# Designing a nanobody against a YlxR domain-containing protein

A binder to a surface that mixes oily and polar groups must cover the hydrocarbon closely while replacing the hydrogen bonds that polar atoms would otherwise make with water. Here a nanobody faces that problem on a YlxR domain-containing protein from Chloroflexota. Every structure below, and every gain, loss or tie, is computed rather than measured.

The target sequence is: MYSNSQPKRPRHIPWRSCVACREGKPKHELIRLVCAADGRVEVDFSGKKAGRGAYLCYSSECWEKGLKKNRLEHALRGKIGPESWAGLLEVGRTLCSDDKGNS

The starting nanobody is: EVQLVESGGGLVQAGGSLRLSCAASGFTYDNYLTYWYRQAPGKQRVVVASIMEMGGIIYSNSVKGRFTISRDNAKNTVYLQMNSLKPEDTAVYYCARIESPNYEILDHWGQGTQVTVSS

This is the structural model for those sequences.
């Protein structure tokens, strides 16, 4: 009951906006990020971790070019330590290595 | 402790199908993403499909529409259904997971499963 999405609501799937490109997608097509109280950013593959979440496309455009530390910190209402930030970028490189950086 | 065991590979003709299995033993998935990647001779590894606990599924462009990833939670197994196979799909296929919060990629490898697609 607390959805505040402005786009048309899909029937079976909640939608979220990517923090990098702002495109709306079904929630399960996005990676959820949460910020712990100590400033560690976690990737939440379960969707069940408590706290404010931000969502990000599985796209190197979003992970490498569109994702900005200060924008993510704003969305999560938290500071991200440098090790946690580096770890997030490495996850993106692993998951998004399909089409572009390989040739 | 935690093992991911791939199976289901083989030799098929182009246009054929195979189903790969990634069985996890004795462990409940908690905050992991499970994915399939492949590595052909002389090429870098490429992630082809991934599935998250919350149901998120992503495919690489090269397999979208032909491969389907799914999960059977009762069997703690992730499947990769590969249809309309092409010679360029020939590779060793591995399953792996990314754990959070450390981001570490846990490639606790079996030997992978060979898929060979003849023309």

Residues are numbered sequentially along each chain, not by an antibody convention. Each design is made from the running best and compared with it.

1. What happens when the starting nanobody takes Leu33Ile in CDR1 and Asp107His in CDR3? The design ranks far higher and becomes the running best. The start cannot be placed reliably on the target, so there are no old contacts to compare. Ile33 now rests against the target's Phe45, Tyr58 and Leu95, a suitable setting for branched hydrocarbon, while His107 hydrogen-bonds to target Glu90 and touches Thr94. Either edit or both could account for the gain.

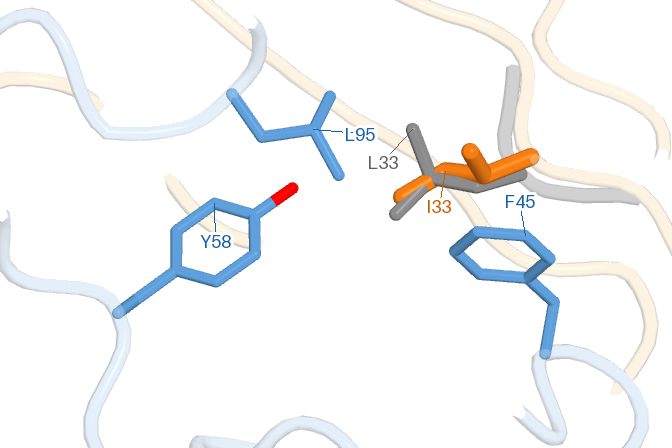
Leu33Ile is shown with the old side chain in gray, the new one in orange, and target Phe45, Tyr58 and Leu95 in blue. Throughout, dashed lines are the polar contacts of just the one model drawn; the text goes by what most predictions agree on, which may be fewer bonds.

2. How do Met54Ser in CDR2 and Ile105Tyr in CDR3 fare? Together they are predicted to be helpful, and both are carried forward. Ser54 keeps methionine's contact with target Ser46 and adds a hydrogen bond between its backbone and that of target Phe45. Tyr105 covers target Gly87 and Val91, as isoleucine does, but also reaches Val43 and hydrogen-bonds to its backbone. These additions may outweigh the loss of the bond from His107 to target Glu90.

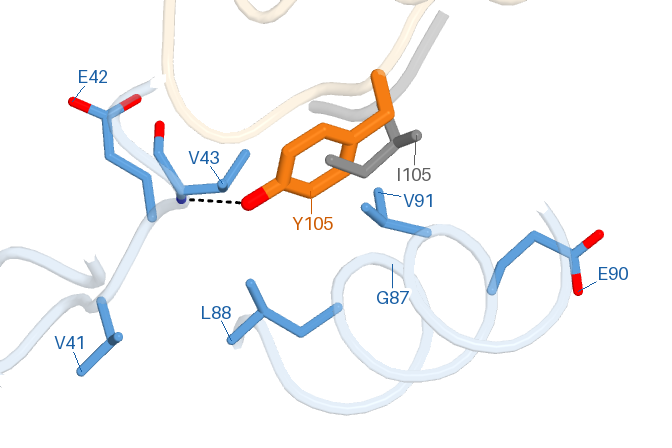
Ile105Tyr is shown beside target residues including Val43, Gly87 and Val91.

3. What follows from Glu53Asn and Ile58His, both in CDR2? This design ranks higher and takes over as the running best. Asn53 preserves the backbone hydrogen bond with target Phe45 but no longer touches Ser46. The binder's His58 stays against the target's Tyr58 and gives up isoleucine's contact with target Glu29. Since nothing is gained, the contacts do not explain the improvement.

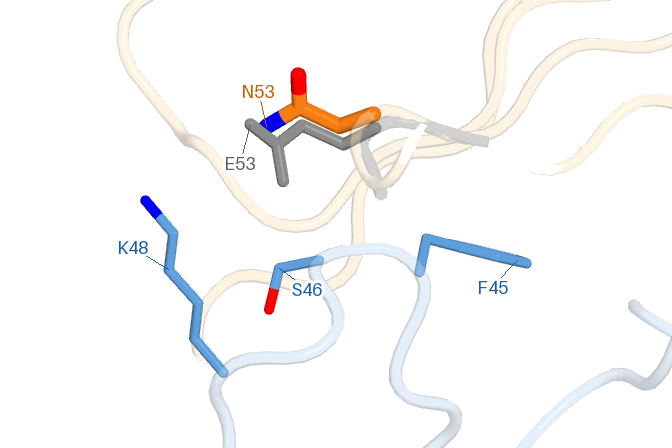
Glu53Asn appears with target Phe45, Ser46 and Lys48.

4. Where do Tyr32Phe in CDR1 and Met52Gln in CDR2 leave the design? They are predicted to be harmless, but bring no advantage and are not kept. Either ring at position 32 only grazes target Phe45. Gln52 retains methionine's contact with that residue and adds hydrogen bonds to target Tyr58 and the backbone of target Leu30. Those bonds may only repay the cost of taking an amide out of water.

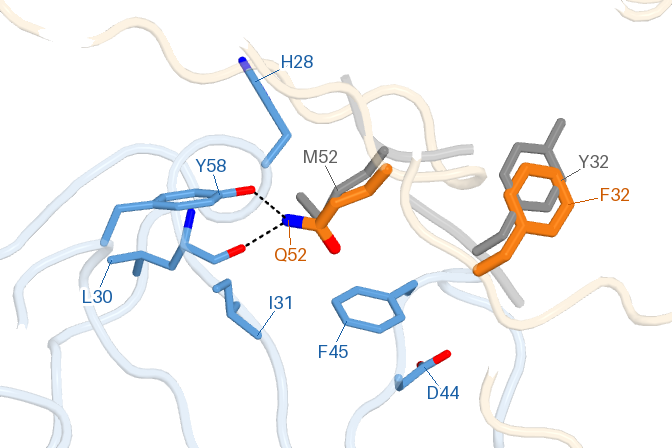
Met52Gln and Tyr32Phe are drawn near target residues including Leu30, Phe45 and Tyr58.

5. What is the effect of Ser50Arg in CDR2 with Tyr105Phe? The design ranks far lower. Without the hydroxyl, Phe105 cannot bond to the backbone of target Val43, and of tyrosine's partners it retains only Val91. Arg50 leans on target Tyr58, which serine scarcely reaches, and the binder's Ile98 loses target Val91. The missing hydrogen bond is a plausible cause, though the bulky, charged arginine may contribute.

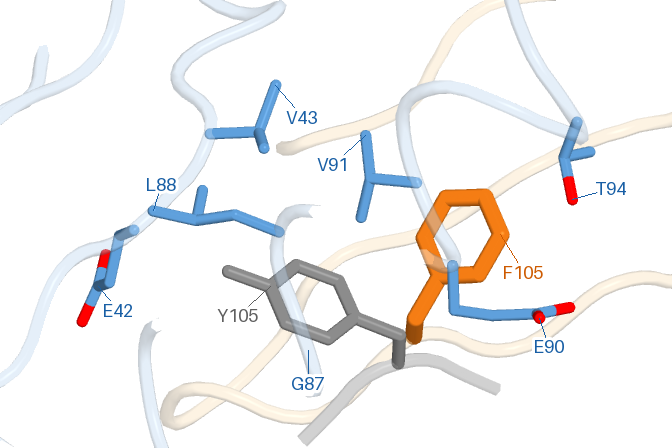
Tyr105Phe is seen with target residues including Val43, Gly87 and Val91.

6. How does CDR1 respond to Asn31Leu and Tyr32Ala? The pair is predicted to be harmful. Asn31 hydrogen-bonds to the target backbone at Val43, Phe45 and Ser46, whereas leucine merely touches target Ser46 and Lys49. Position 32 remains at the fringe of target Phe45. The likelier problem is therefore at 31, where a side chain of similar size lacks the amide needed to satisfy backbone groups.

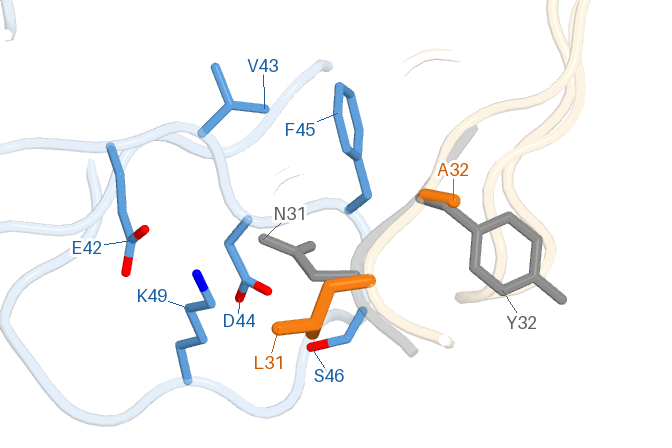
Asn31Leu and Tyr32Ala are shown along target Glu42 to Ser46, with Lys49.

7. What comes of combining Ile33Trp with Tyr103Asp in CDR3? The result ranks far below the running best. Trp33 adds target Tyr58 and Thr94 to isoleucine's contacts, but the binder's Tyr35 and Val47 lose target Leu95, and Ile98 loses target Val91. This suggests that the large ring displaces its neighbors. Asp103 forms a salt bridge with target Arg40 and keeps the backbone hydrogen bond to Glu42, but gives up tyrosine's packing against target Val41 and Glu42. Both edits may contribute.

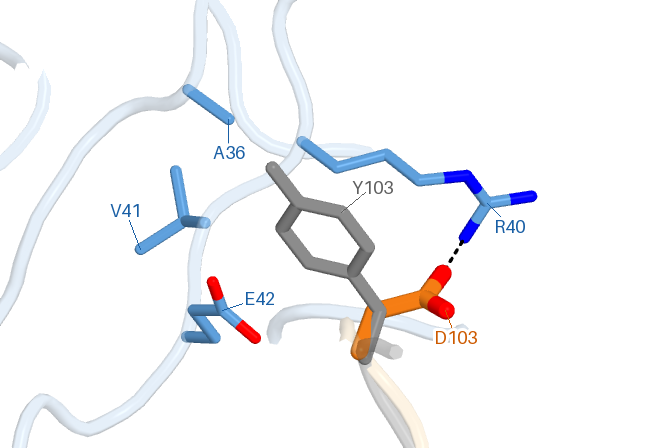
Tyr103Asp appears beside target Ala36, Arg40, Val41 and Glu42.

8. How does a design with Ser54Trp and Tyr103Ser compare? It ranks about level, so the running best stays. Trp54 keeps the backbone bond with target Phe45 and spreads beyond Ser46 onto target Lys27, His28, Phe45 and Gly47. Ser103 retains only target Arg40, and Ile98 again loses target Val91. A gain at 54 may offset a loss at 103, or neither may matter much.

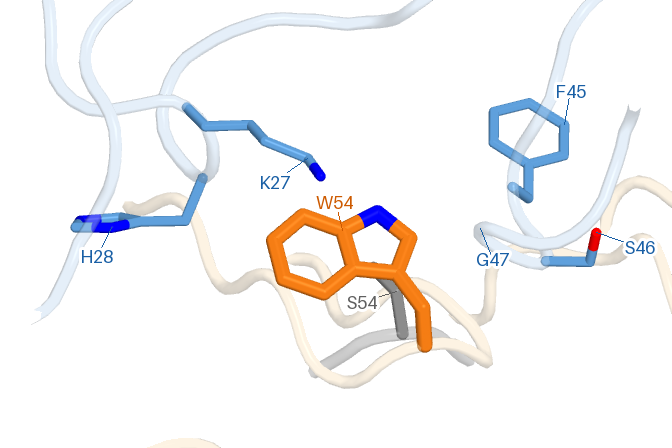
Ser54Trp is drawn with target Lys27, His28, Phe45, Ser46 and Gly47.

9. What if Asn53Ile accompanies Tyr105Phe? The combination is predicted to be very harmful. Ile53 touches target Phe45 and Ser46, but the backbone bond with Phe45 disappears. Phe105 keeps tyrosine's packing against target Val43, Gly87 and Val91, yet lacks its hydrogen bond. Nearby, Ile98 and Tyr103 lose target Val91 and Val41, respectively. Nonpolar contact seems a poor substitute for these bonds to the target backbone, though their separate costs are unknown.

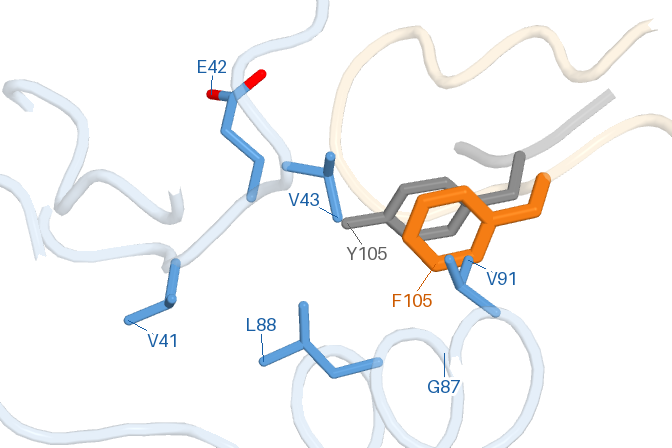
Tyr105Phe is shown among target Val41 to Val43, Gly87, Leu88 and Val91.

10. What do Ile33Gln and His58Phe do to the ranking? They lower it. Gln33 stays on target Phe45 and hydrogen-bonds to target Tyr58, but leaves Leu95. The binder's Phe58 keeps target Tyr58 and adds target Ser97. Although His107 regains its bond to target Glu90, Ile98 separates from target Val91 and Thr94. The added polar contacts apparently fail to make up for poorer packing along the target helix.

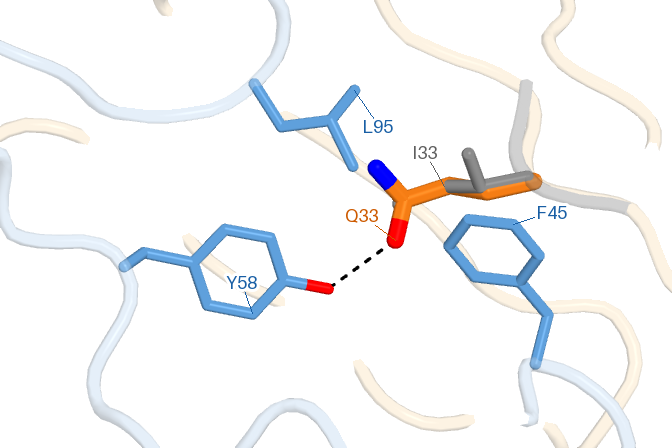
Ile33Gln is pictured with target Phe45, Tyr58 and Leu95.

11. How do Ile33Tyr and His58Met fare together? They are predicted to be strongly harmful. Tyr33 keeps isoleucine's partners and hydrogen-bonds to target Thr94 and the backbone of Leu95, while Met58 touches target Tyr58 as histidine does. However, the binder's Tyr35 and Val47 come off target Leu95, and Ile98 comes off target Val91. The same losses accompany Trp33, which suggests that an aromatic ring overfills this space.

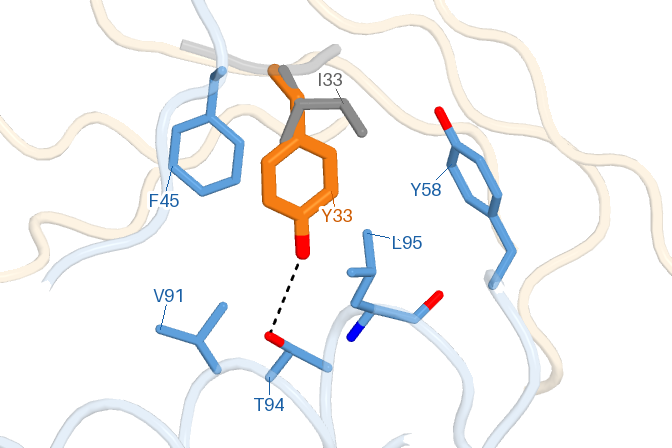
Ile33Tyr appears with target Phe45, Tyr58, Val91, Thr94 and Leu95.

12. Where does Asn31His with Tyr105Phe rank? It ranks far lower. His31 bonds to the target backbone at Val43 and Phe45 and touches more of that stretch, but loses asparagine's bond to Ser46. Phe105 adds contact with target Leu88 while forfeiting the bond to Val43, and Tyr103 loses target Val41 and its backbone bond to target Glu42. Large drops with different companion edits point toward Tyr105Phe, although it is not tested alone.

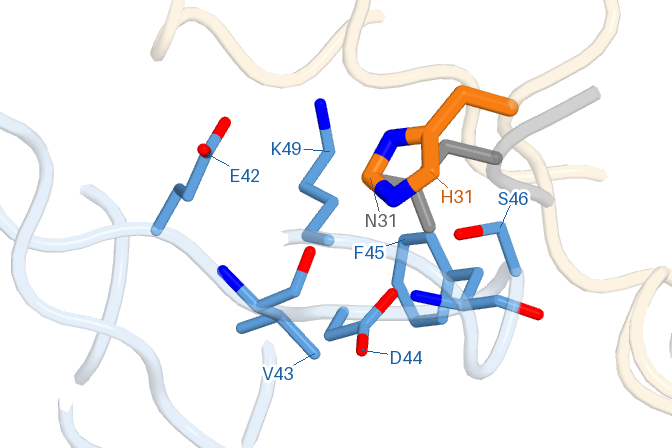
Asn31His is drawn beside target Glu42 to Ser46 and Lys49.

13. What happens when Asn31His is paired with Ser54Asn instead? This pair is predicted to be harmful. Asn54 reproduces serine's contacts, while His31 again lacks the bond to target Ser46, and Ile98 loses target Val91. Histidine probably fits this backbone less well than asparagine does. The drop is smaller than in design 12, consistent with an extra cost there from removing the Tyr105 hydroxyl.

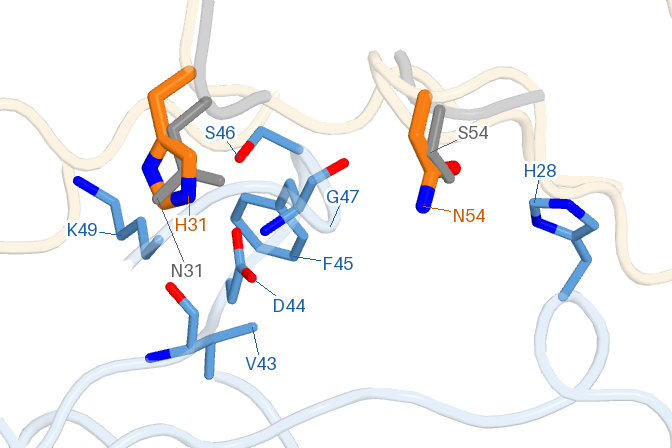
Asn31His and Ser54Asn are shown with target residues including Val43, Phe45 and Ser46.

14. What results from Ile33Leu and Ser50Leu? The design ranks lower. Leu33 meets target Phe45 and Leu95, just as isoleucine does, and Leu50 settles against target Tyr58, which serine only brushes. No contact is lost, so the contacts leave the drop unexplained. A preference for isoleucine's shape would agree with design 1, but a penalty for bulk at 50 would equally agree with design 5.

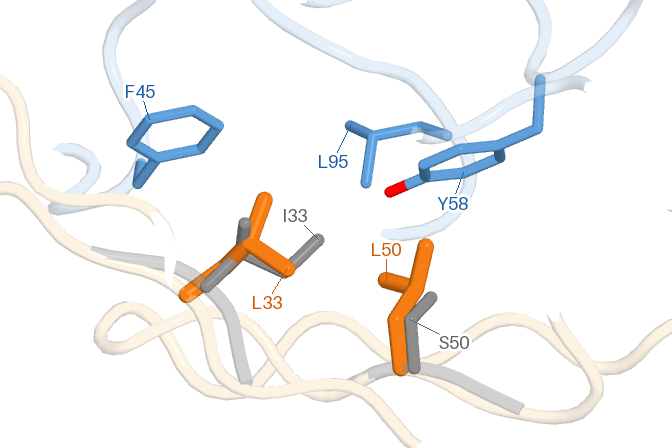
Ile33Leu and Ser50Leu appear next to target Phe45, Tyr58 and Leu95.

15. How does the nanobody take Tyr32Leu and Tyr105Asp? The edits are predicted to be very harmful, and the binder can no longer be placed with confidence, so there are no new contacts to read. In the running best, Tyr32 hardly meets the target, whereas Tyr105 lies against target Val43, Gly87 and Val91. A short, charged aspartate would probably suit that nonpolar patch poorly and fall short of the Val43 backbone.

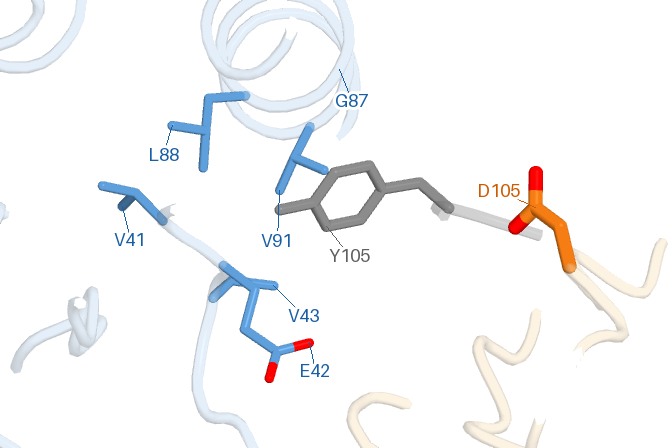
Tyr105Asp, laid onto the earlier design's pose, is shown with target residues including Val43, Gly87 and Val91.

16. What is the effect of Ile98Thr and Ser100His in CDR3? The design ranks much lower. Ile98 spans target Phe45, Val91, Thr94 and Leu95, while the smaller, more polar threonine only skims Phe45 and Thr94. His100 touches target Glu42 without serine's hydrogen bond. The binder's Ile33 and Val47 also lose target Leu95, and Tyr103 loses target Val41, suggesting a wider loosening that either edit could cause.

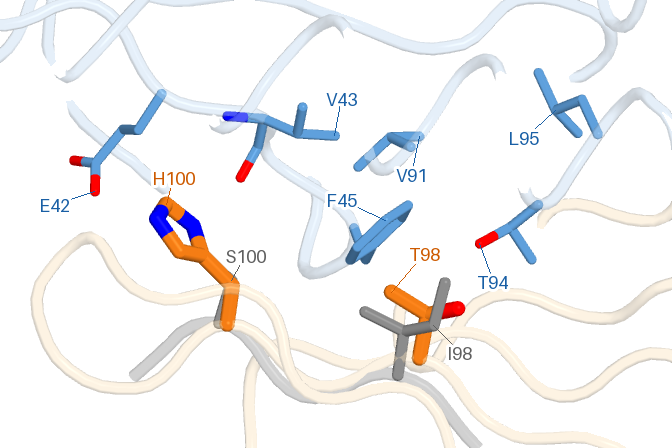
Ile98Thr and Ser100His are drawn with target residues including Glu42, Phe45, Val91 and Leu95.

The best overall is design 3, which carries Leu33Ile, Glu53Asn, Met54Ser, Ile58His, Ile105Tyr and Asp107His. It ranks far higher than the start, and its interface is predicted with confidence.

Its sequence is: EVQLVESGGGLVQAGGSLRLSCAASGFTYDNYITYWYRQAPGKQRVVVASIMNSGGIHYSNSVKGRFTISRDNAKNTVYLQMNSLKPEDTAVYYCARIESPNYEYLHHWGQGTQVTVSS

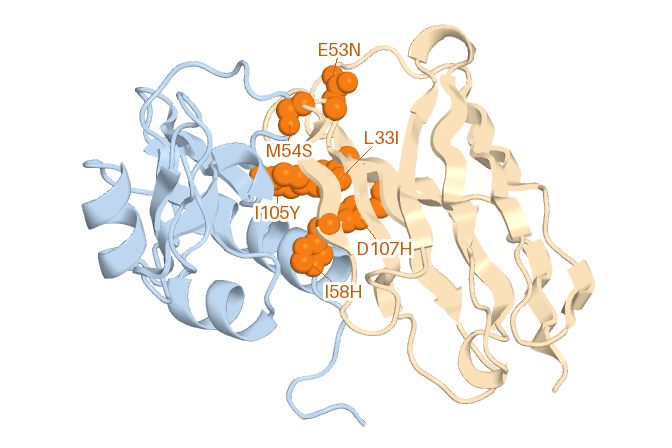
The whole final complex is shown with the target in pale blue, the binder in pale orange, and side chains that differ from the start as orange spheres.

The predictions favor a binder that hydrogen-bonds to the target backbone around Val43 to Ser46. That calls for a compact amide at binder position 31, backbone pairing through Asn53 and Ser54, and tyrosine at 105, whose ring also covers target Gly87 and Val91. They also favor closely fitted hydrocarbon against target Phe45, Val91 and Leu95, supplied by the binder's Ile33 and Ile98 with support from Tyr35, Val47 and Met52. Around these, the binder's small, polar Ser100 bonds to target Glu42, and its His58 meets target Tyr58.

Binder positions 32, 52, 54 and 103 appear to allow some variation, though all the evidence comes from paired edits. The predictions argue against removing the hydroxyl at 105 or placing an acid there, aromatic or polar side chains at 33, leucine or histidine at 31, bulk at 50 or 100, and a smaller polar residue at 98. Extra contacts generally fail to pay when they come at the cost of the backbone hydrogen bonds or the neighboring nonpolar packing.